Redesigning a minibinder against cytochrome c-550 PedF

Target, bacterial cytochrome c-550 PedF: MAHAHGDVTPQPVDVSTLKPLGEKLLGVNPYRGDKEAVKEAIKVGEVGYAKNCARCHGLHAVSGGVSPELRTLDSDKETDQYFLDITLHGRTRNGKVYMPGFQGVMGQEAIWAIRSYIEAQPKN

Starting minibinder, 73 residues: SEEDDLEAVRFFGKKADFFVKQYAEKYGVDSDEFKAFAKAKKKEFLAKVKGSKNPAAPFMQFSNEILDFLKSQ

Predicted starting complex, target first:
Amino acid sequence: MAHAHGDVTPQPVDVSTLKPLGEKLLGVNPYRGDKEAVKEAIKVGEVGYAKNCARCHGLHAVSGGVSPELRTLDSDKETDQYFLDITLHGRTRNGKVYMPGFQGVMGQEAIWAIRSYIEAQPKN
Amino acid sequence: SEEDDLEAVRFFGKKADFFVKQYAEKYGVDSDEFKAFAKAKKKEFLAKVKGSKNPAAPFMQFSNEILDFLKSQ
Repeated sequence: MAHAHGDVTPQPVDVSTLKPLGEKLLGVNPYRGDKEAVKEAIKVGEVGYAKNCARCHGLHAVSGGVSPELRTLDSDKETDQYFLDITLHGRTRNGKVYMPGFQGVMGQEAIWAIRSYIEAQPKN
Repeated sequence: SEEDDLEAVRFFGKKADFFVKQYAEKYGVDSDEFKAFAKAKKKEFLAKVKGSKNPAAPFMQFSNEILDFLKSQ
């Protein structure tokens, strides 16, 4: 019997105010290079992060050293590819799921918005 | 293996502690009632982590229970 109220599953993110990116996954955060789009992406990403990420990665991406410090991730192509992949598929270690995957719940607009929010957090 | 289970329990125990601390501060809750509730729920949660192939799922349930309490205050 379920004891908890609220969702135990990933929460959808409203991306209706963002530039659509299509179905082909981009290898880089497209909002980062667009001065106006990135502002909206950060707003959308803050909501998406709070709903889906903050419990494990900390409020404002401050993890206290327990979970990976997302705000220290580089803003380059290789890190974008890593971020996209791990967000979609999650992480398993020694046959145990440590991070759930968000494939089927979040499209790439949501993922890049969350990425943009994280990039905007102070790194110290 | 037993070593893998203990590693997961340590990881998720630390994660639970940090989550409880950070969100209790956010909601301004510092009551003995909450502390007892959180302690009991953490114990229940970690028992589910041991031997689990998907400990992330019981963590989500645990976090929902904590948030429900915090929001009710």

The site combined a helical patch of the target at Arg55 and Cys56, a strand running through Lys96, Val97 and Tyr98, and loops near the N-terminus and between Gly58 and Ser67. The binder met it with helices 1 and 3 and the loop leading into helix 3. All structures here were modeled, so every effect on binding is a prediction rather than a measurement.

Each variant was built on and compared with the best design so far, called the baseline. Below, residues belong to the binder unless identified as the target's.

1. The predicted outcome of Lys15→Leu + Lys53→Asp was a gain in binding. On helix 1, Lys15 had touched target Cys56 and hydrogen-bonded to target Ser67. Leucine traded that bond for contact with target Val66, which Phe11 and Lys14 now reached too, suggesting that this patch suited a nonpolar side chain. In the loop, Asp53 kept the backbone hydrogen bond to target Val97. Neither swap was tested alone, and both entered the baseline.

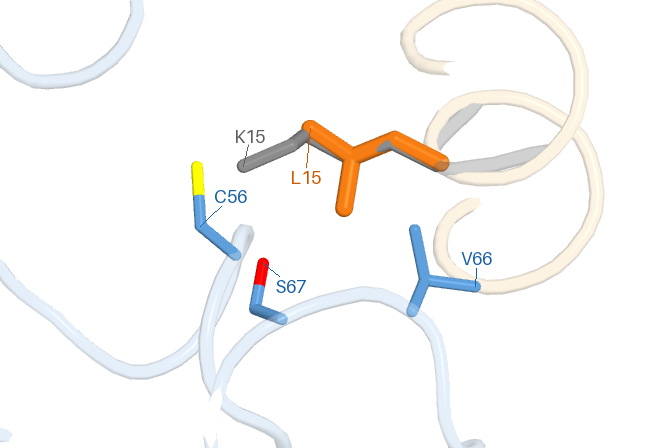
Lys15→Leu beside target Cys56, Val66 and Ser67, with the old side chain gray, the new one orange and target residues blue. Only one of the repeated predictions is pictured each time, with dashes for its possible hydrogen bonds; the text goes by what most predictions agree on, which may be fewer bonds.

2. In the Lys50→Tyr + Met60→Leu variant, the modeled interaction was preserved, and the baseline stayed. Loop position 50 made no lasting target contact either way. On helix 3, Leu60 kept the backbone hydrogen bond to target Arg55 but shifted its packing from that residue to target Val8, apparently an even trade.

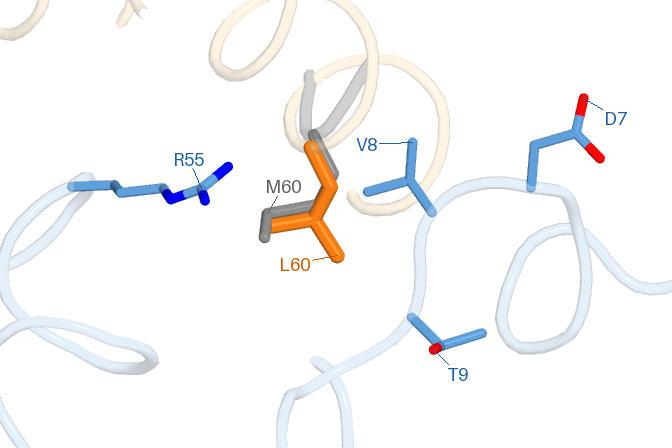
Met60→Leu near target Val8 and Arg55.

3. Making Leu15→Met + Asp53→Asn was predicted to leave binding essentially untouched, so neither swap was kept. Methionine, also nonpolar, covered target Cys56 and Val66 as leucine had. Asn53 held target Val97 through the main chain, an interaction that needs no particular side-chain charge.

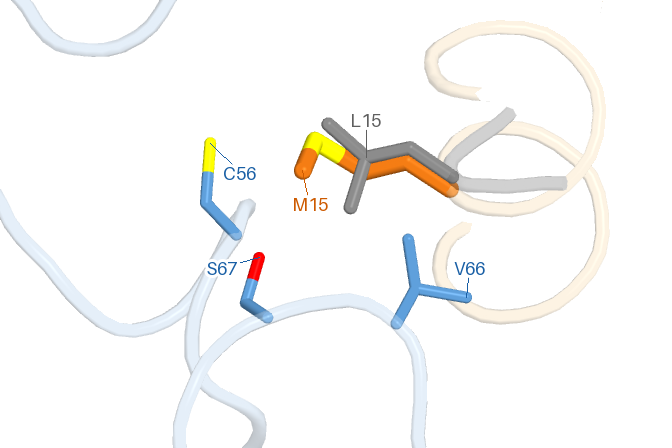
Leu15→Met beside target Cys56, Val66 and Ser67.

4. Set against the baseline, Phe18→Thr + Asp53→Glu was predicted to bind about the same and was not adopted. The Phe18 ring on helix 1 had spanned target Gly58, Ser63 and Gly64, whereas threonine reached only the last. Gln22 gained a hydrogen bond to the backbone of target Val62, which may have compensated. Glu53 retained the main-chain link to target Val97.

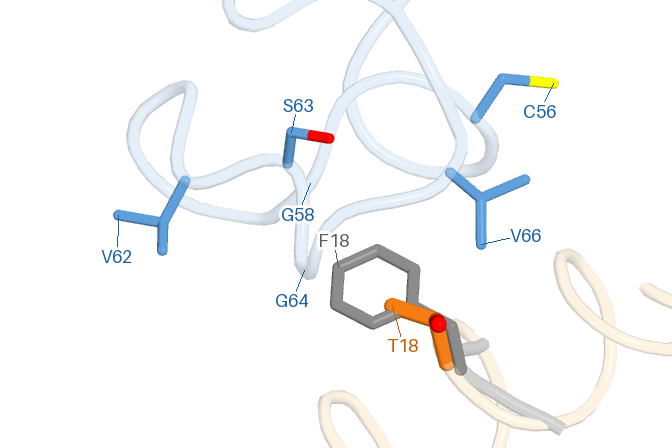
Phe18→Thr with target Gly58, Ser63 and Gly64.

5. Compared with the baseline, the binder carrying Phe11→Trp + Asn64→Pro showed a large loss of predicted affinity and was dropped. Phe11 had rested against target Val66 and Tyr98, and Asn64 had hydrogen-bonded to target Arg55. The variant could not be placed reliably on the target, so its contacts were unknown. Proline may have disrupted helix 3, or tryptophan may have crowded the interface.

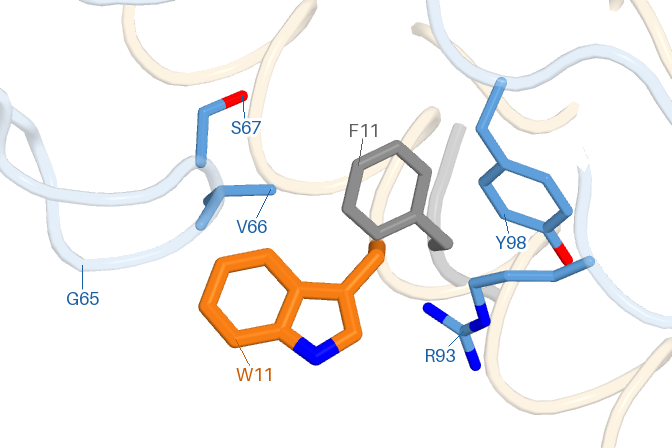
Phe11→Trp laid onto the earlier design's pose, near target Val66, Arg93 and Tyr98.

6. The computed result of Asp5→Thr + Tyr23→Leu was a loss of binding, and the baseline stood. Asp5 had formed a salt bridge with target Lys96, which neutral threonine only grazed. Tyr23 had lain against target Arg55 and Leu59, and the shorter leucine held neither. Helix 1 thus lost contacts toward both ends, and either loss could have mattered.

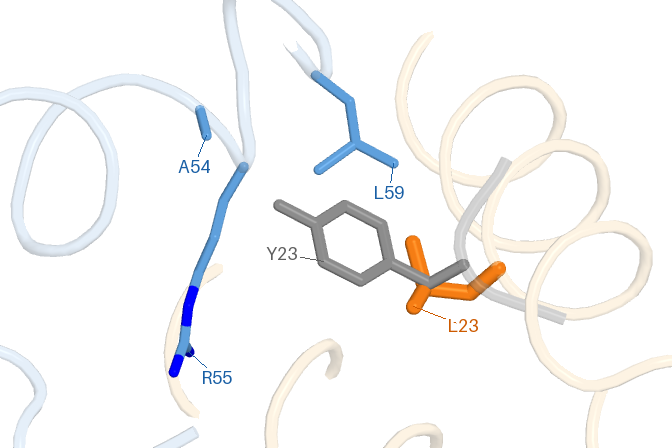
Tyr23→Leu near target Ala54, Arg55 and Leu59.

7. With Lys26→Tyr + Pro58→Ala + Gln61→Glu, the modeled interaction was strengthened, and all three swaps were carried forward. Tyr26 met target Leu59 as lysine had, perhaps offering it a broader, less flexible surface. Ala58 and Glu61 made no lasting target contact, but nearby Ala56 gained one with target Tyr98. Removing proline may have let helix 3 settle differently, though the individual contributions could not be separated.

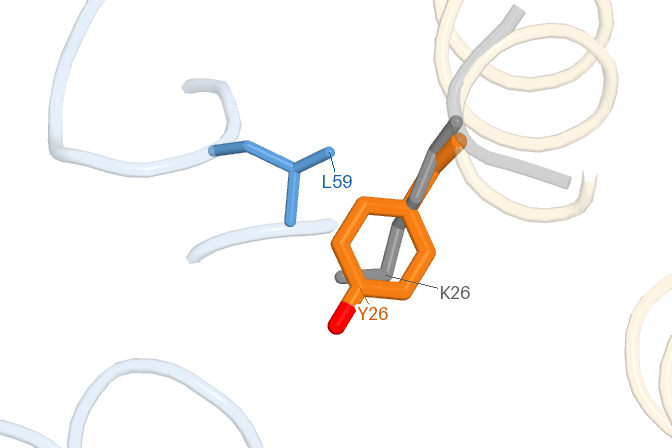
Lys26→Tyr beside target Leu59.

8. Introducing Ala56→Ile + Ser72→Trp was expected to leave binding much as it was, and the baseline did not move. At the start of helix 3, isoleucine kept the contacts with target Val97 and Tyr98 and extended to target Pro100. Phe59 meanwhile lost touch with target Arg55, possibly canceling any benefit. Trp72 stayed off the interface.

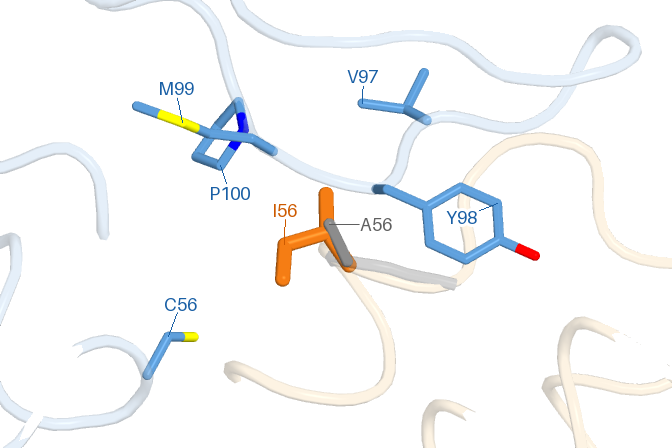
Ala56→Ile with target Val97, Tyr98 and Pro100.

9. Phe18→His + Asp53→Ala + Ala56→Val versus the baseline came out as a tie in predicted binding, so none was retained. Histidine hydrogen-bonded to the backbone of target Ser63 and Gly64 but no longer reached target Gly58. Ala53 kept its backbone bond to target Val97, while Val56 lost its own and picked up target Pro100. The exchanges seemed to balance.

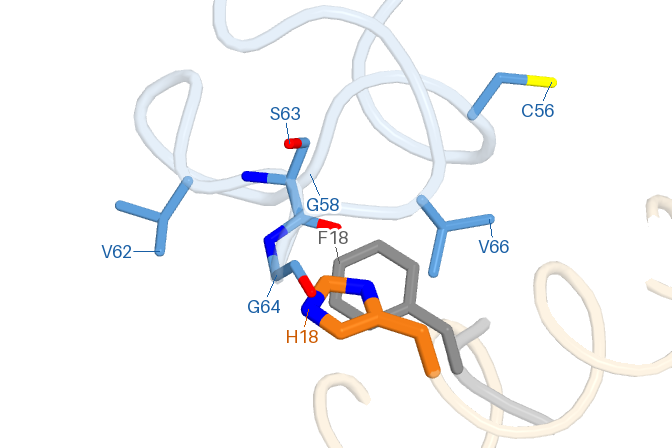
Phe18→His near target Gly58, Ser63 and Gly64.

10. Relative to the baseline, Leu15→Phe + Phe19→Tyr + Asn54→Lys + Asn64→Glu showed a steep fall in computed affinity and was discarded. Phe15 added target Ser67 to its contacts, Tyr19 stayed against target Arg55, and Glu64 replaced a hydrogen bond to that arginine with a salt bridge. However, Lys54 only brushed target Val97, and Ala56 stopped packing against it. A looser hold on the strand, or a poor fit of the larger residues at 15 and 64, may have outweighed the new contacts.

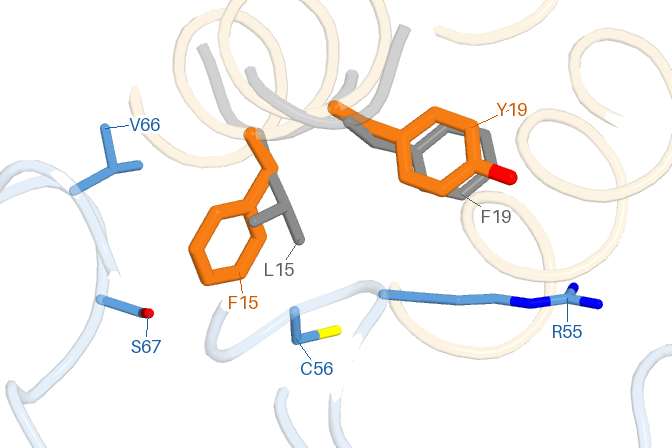
Leu15→Phe + Phe19→Tyr with target Arg55, Cys56, Val66 and Ser67.

11. The predicted effect of Gln22→Ser + Tyr23→Thr + Asp68→Glu was weaker binding, leaving the baseline in place. Gln22 had nestled against target Gly58 and Leu59 and hydrogen-bonded to the latter's backbone, while Tyr23 had bridged target Arg55 and Leu59. Serine and threonine lost all of this, probably for lack of reach. Position 68 had no persistent contact before or after, making the helix 1 swaps the likelier cause.

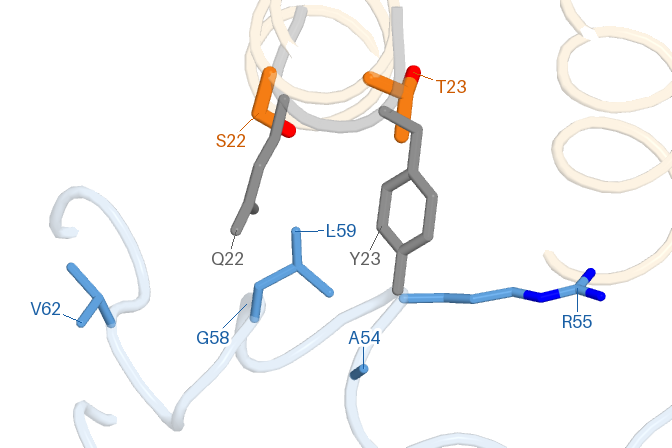
Gln22→Ser + Tyr23→Thr near target Arg55, Gly58 and Leu59.

12. In the Asp5→Gly + Leu15→Asn + Pro55→Leu + Met60→Glu variant, the modeled interaction was weakened, and nothing was kept. Gly5 lost the salt bridge to target Lys96, and Asn15 gave up target Cys56 and Val66 for a hydrogen bond to target Ser67. Leu55 reached target Tyr98, Glu60 bonded to the backbone of target Val8 and Thr9, and Asp53 paired with target Lys96. Polar groups must shed water to bond, which may be why the additions did not repay the losses.

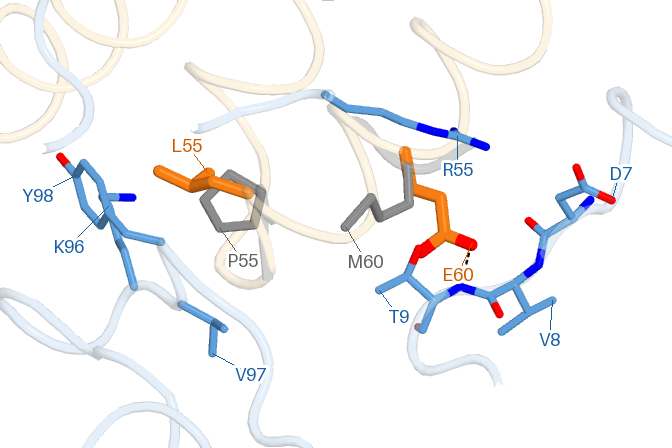
Met60→Glu + Pro55→Leu with target Val8, Thr9, Arg55 and Lys96 through Tyr98.

13. Swapping in Phe18→Tyr + Phe19→Val was predicted to make no real difference to binding, so the baseline remained. Tyr18 stayed over target Ser63 and Gly64 and hydrogen-bonded to the backbone of target Val62. The smaller Val19 still touched target Arg55, which lost contact with Tyr23 but gained it with Leu67. An aromatic ring at 19 appeared dispensable in this setting.

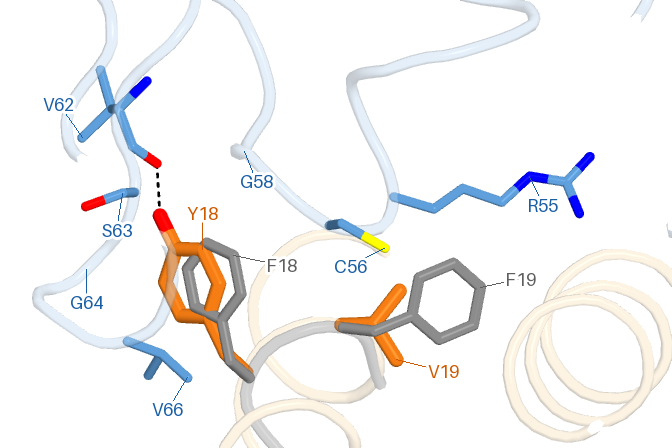
Phe18→Tyr + Phe19→Val beside target Arg55, Val62, Ser63 and Gly64.

14. Against the baseline, Phe12→Leu + Asn54→Ile + Phe59→Arg was predicted to bind far more weakly and was rejected. Phe12 had contacted target Tyr98, Asn54 target Val97, and Phe59 target Arg55 and Cys56. No trustworthy arrangement of the new complex emerged. Replacing a ring with a positive charge beside target Arg55 was a plausible cause, but the other swaps could also have contributed.

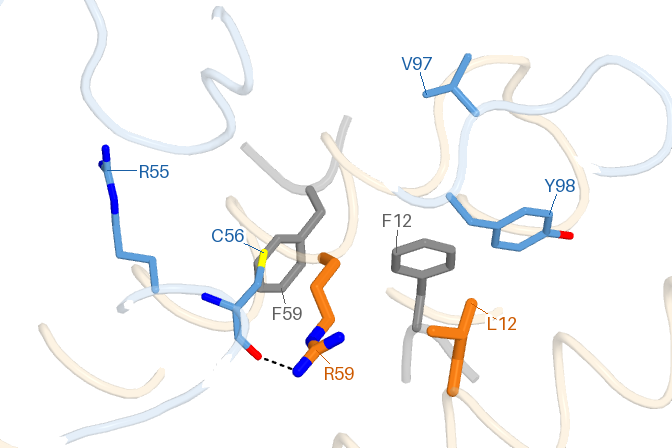
Phe59→Arg + Phe12→Leu with target Arg55, Cys56, Val97 and Tyr98.

15. In comparison to the baseline, the binder with Leu15→Phe + Asn64→Tyr showed a large drop in predicted affinity and was set aside. Tyr64 lay against target Val8 and Arg55 and bonded to target Gln11, but the hydrogen bond to the arginine was gone. Phe15 still touched target Val66, while Phe11 and Lys14 lost it. Both positions had also been enlarged in variant 10, so excess bulk at either remained a possible explanation.

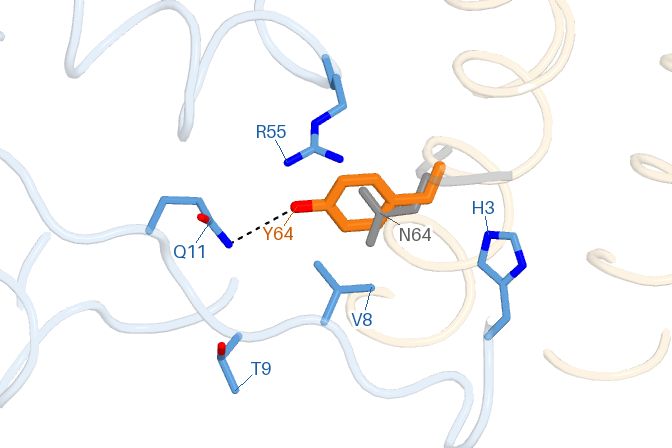
Asn64→Tyr near target Val8, Gln11 and Arg55.

16. The modeled outcome of Lys21→Glu + Ala24→Gly + Phe45→Leu + Met60→Leu was a gain in binding, and this became the baseline. Positions 21 and 24 on helix 1 and 45 on helix 2 had no sustained target contact. Leu60 left target Arg55 for target Val8, but the same swap had brought no gain as part of variant 2. The contacts did not explain this improvement.

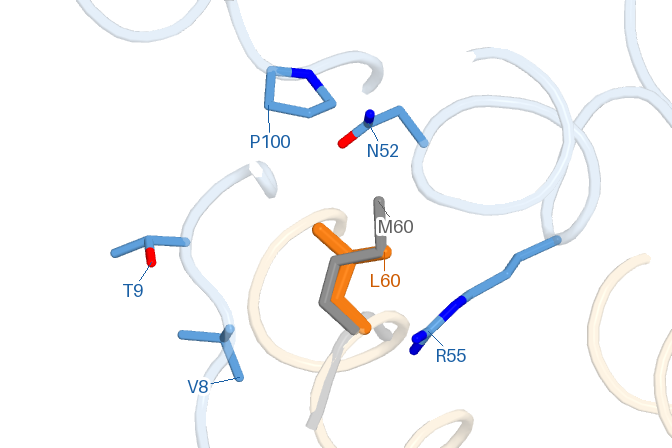
Met60→Leu with target Val8, Arg55 and Pro100.

17. Adding Ala40→Glu + Ala47→Glu was expected to leave binding unaffected, and the pair was not carried forward. Both positions sat on helix 2 and engaged the target neither as alanine nor as glutamate, so the extra negative charge was probably too remote to matter.

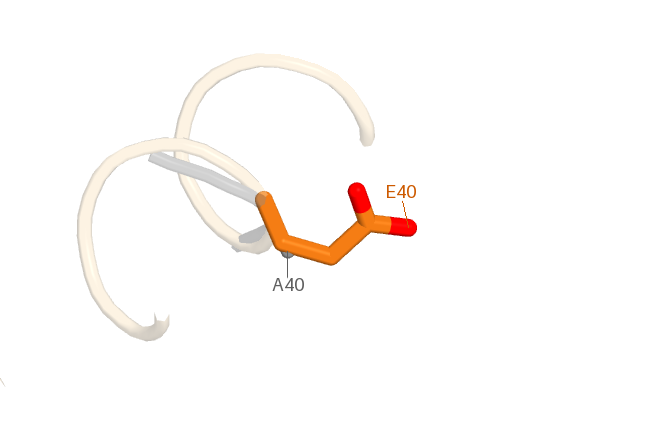
Ala40→Glu, with no target residue close enough to be drawn.

18. Next to the baseline, Phe12→Trp + Gln22→Phe + Asp53→Tyr + Asn64→Asp was computed to bind much more weakly and was dropped. Trp12 and Tyr53 kept their predecessors' contacts. Phe22 still touched target Leu59 but lost the hydrogen bond to its backbone and the contact with target Gly58. Asp64 formed a salt bridge with target Arg55 but lost the bond to the backbone of target Asp7. Both replaced amides could donate hydrogen bonds, which the new side chains could not, and that may have been costly.

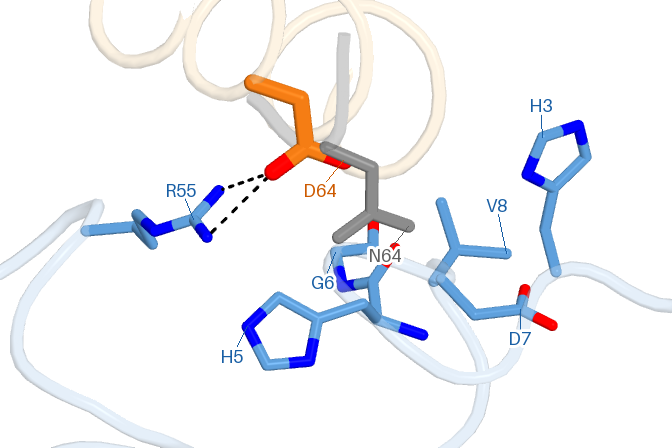
Asn64→Asp near target Asp7, Val8 and Arg55.

19. Compared with the baseline, Leu15→Gln + Tyr26→Lys + Leu45→Phe + Asp53→Lys showed a loss of predicted affinity and was not kept. Gln15 hydrogen-bonded to target Ser67 and lost target Val66, resembling the original lysine. The other swaps restored starting residues without changing their own contact partners. The result again fit a nonpolar preference at 15, although those reversions may have shared the blame.

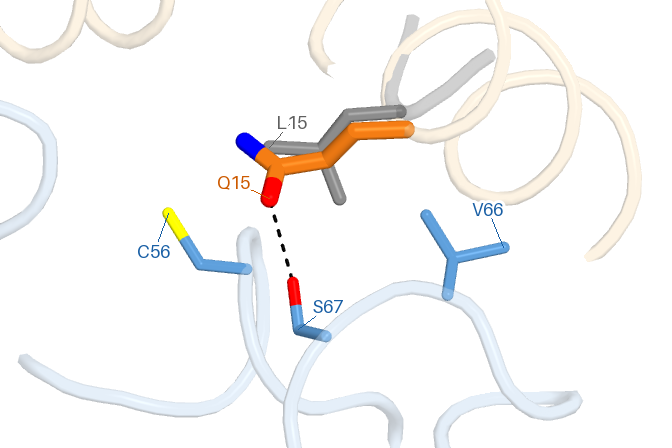
Leu15→Gln beside target Cys56, Val66 and Ser67.

The best design overall was variant 16, predicted to bind far better than the start, with a confidently modeled interface. It carried Lys15→Leu + Lys21→Glu + Ala24→Gly + Lys26→Tyr + Phe45→Leu + Lys53→Asp + Pro58→Ala + Met60→Leu + Gln61→Glu.

Final sequence: SEEDDLEAVRFFGKLADFFVEQYGEYYGVDSDEFKAFAKAKKKELLAKVKGSDNPAAAFLEFSNEILDFLKSQ

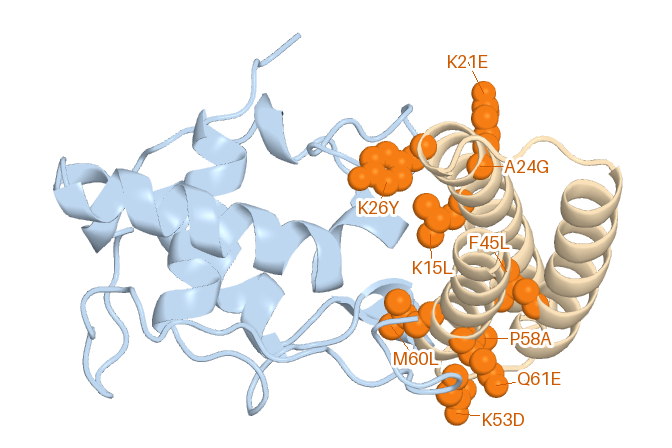
The whole final complex, with the target pale blue, the binder pale orange and side chains that differ from the start as orange spheres.

Because swaps always came in groups, the preferences of single positions are inferences. Along helix 1, the predictions favored an acidic residue at 5 for target Lys96, aromatic rings at 11 and 12 against target Tyr98, and a medium-sized nonpolar side chain, leucine or methionine, at 15 over target Cys56 and Val66. Around target Leu59, they favored side chains with reach: a hydrogen-bonding glutamine at 22 and tyrosines at 23 and 26.

In the loop and helix 3, the favored designs held target Val97 through the backbone at 53 and 56, placed leucine at 60 by target Val8, and surrounded target Arg55 with Phe59 and the neutral hydrogen-bonding residues Ser63 and Asn64. Positions 18, 53 and 56 tolerated several side chains.

The predictions argued against shortening 22 and 23, removing the acid at 5, putting a polar or aromatic residue at 15, or placing a positive charge at 59. Every variant that replaced Asn64 suffered a large predicted loss, even those that gained a salt bridge, so the models favored keeping that small amide beside target Arg55.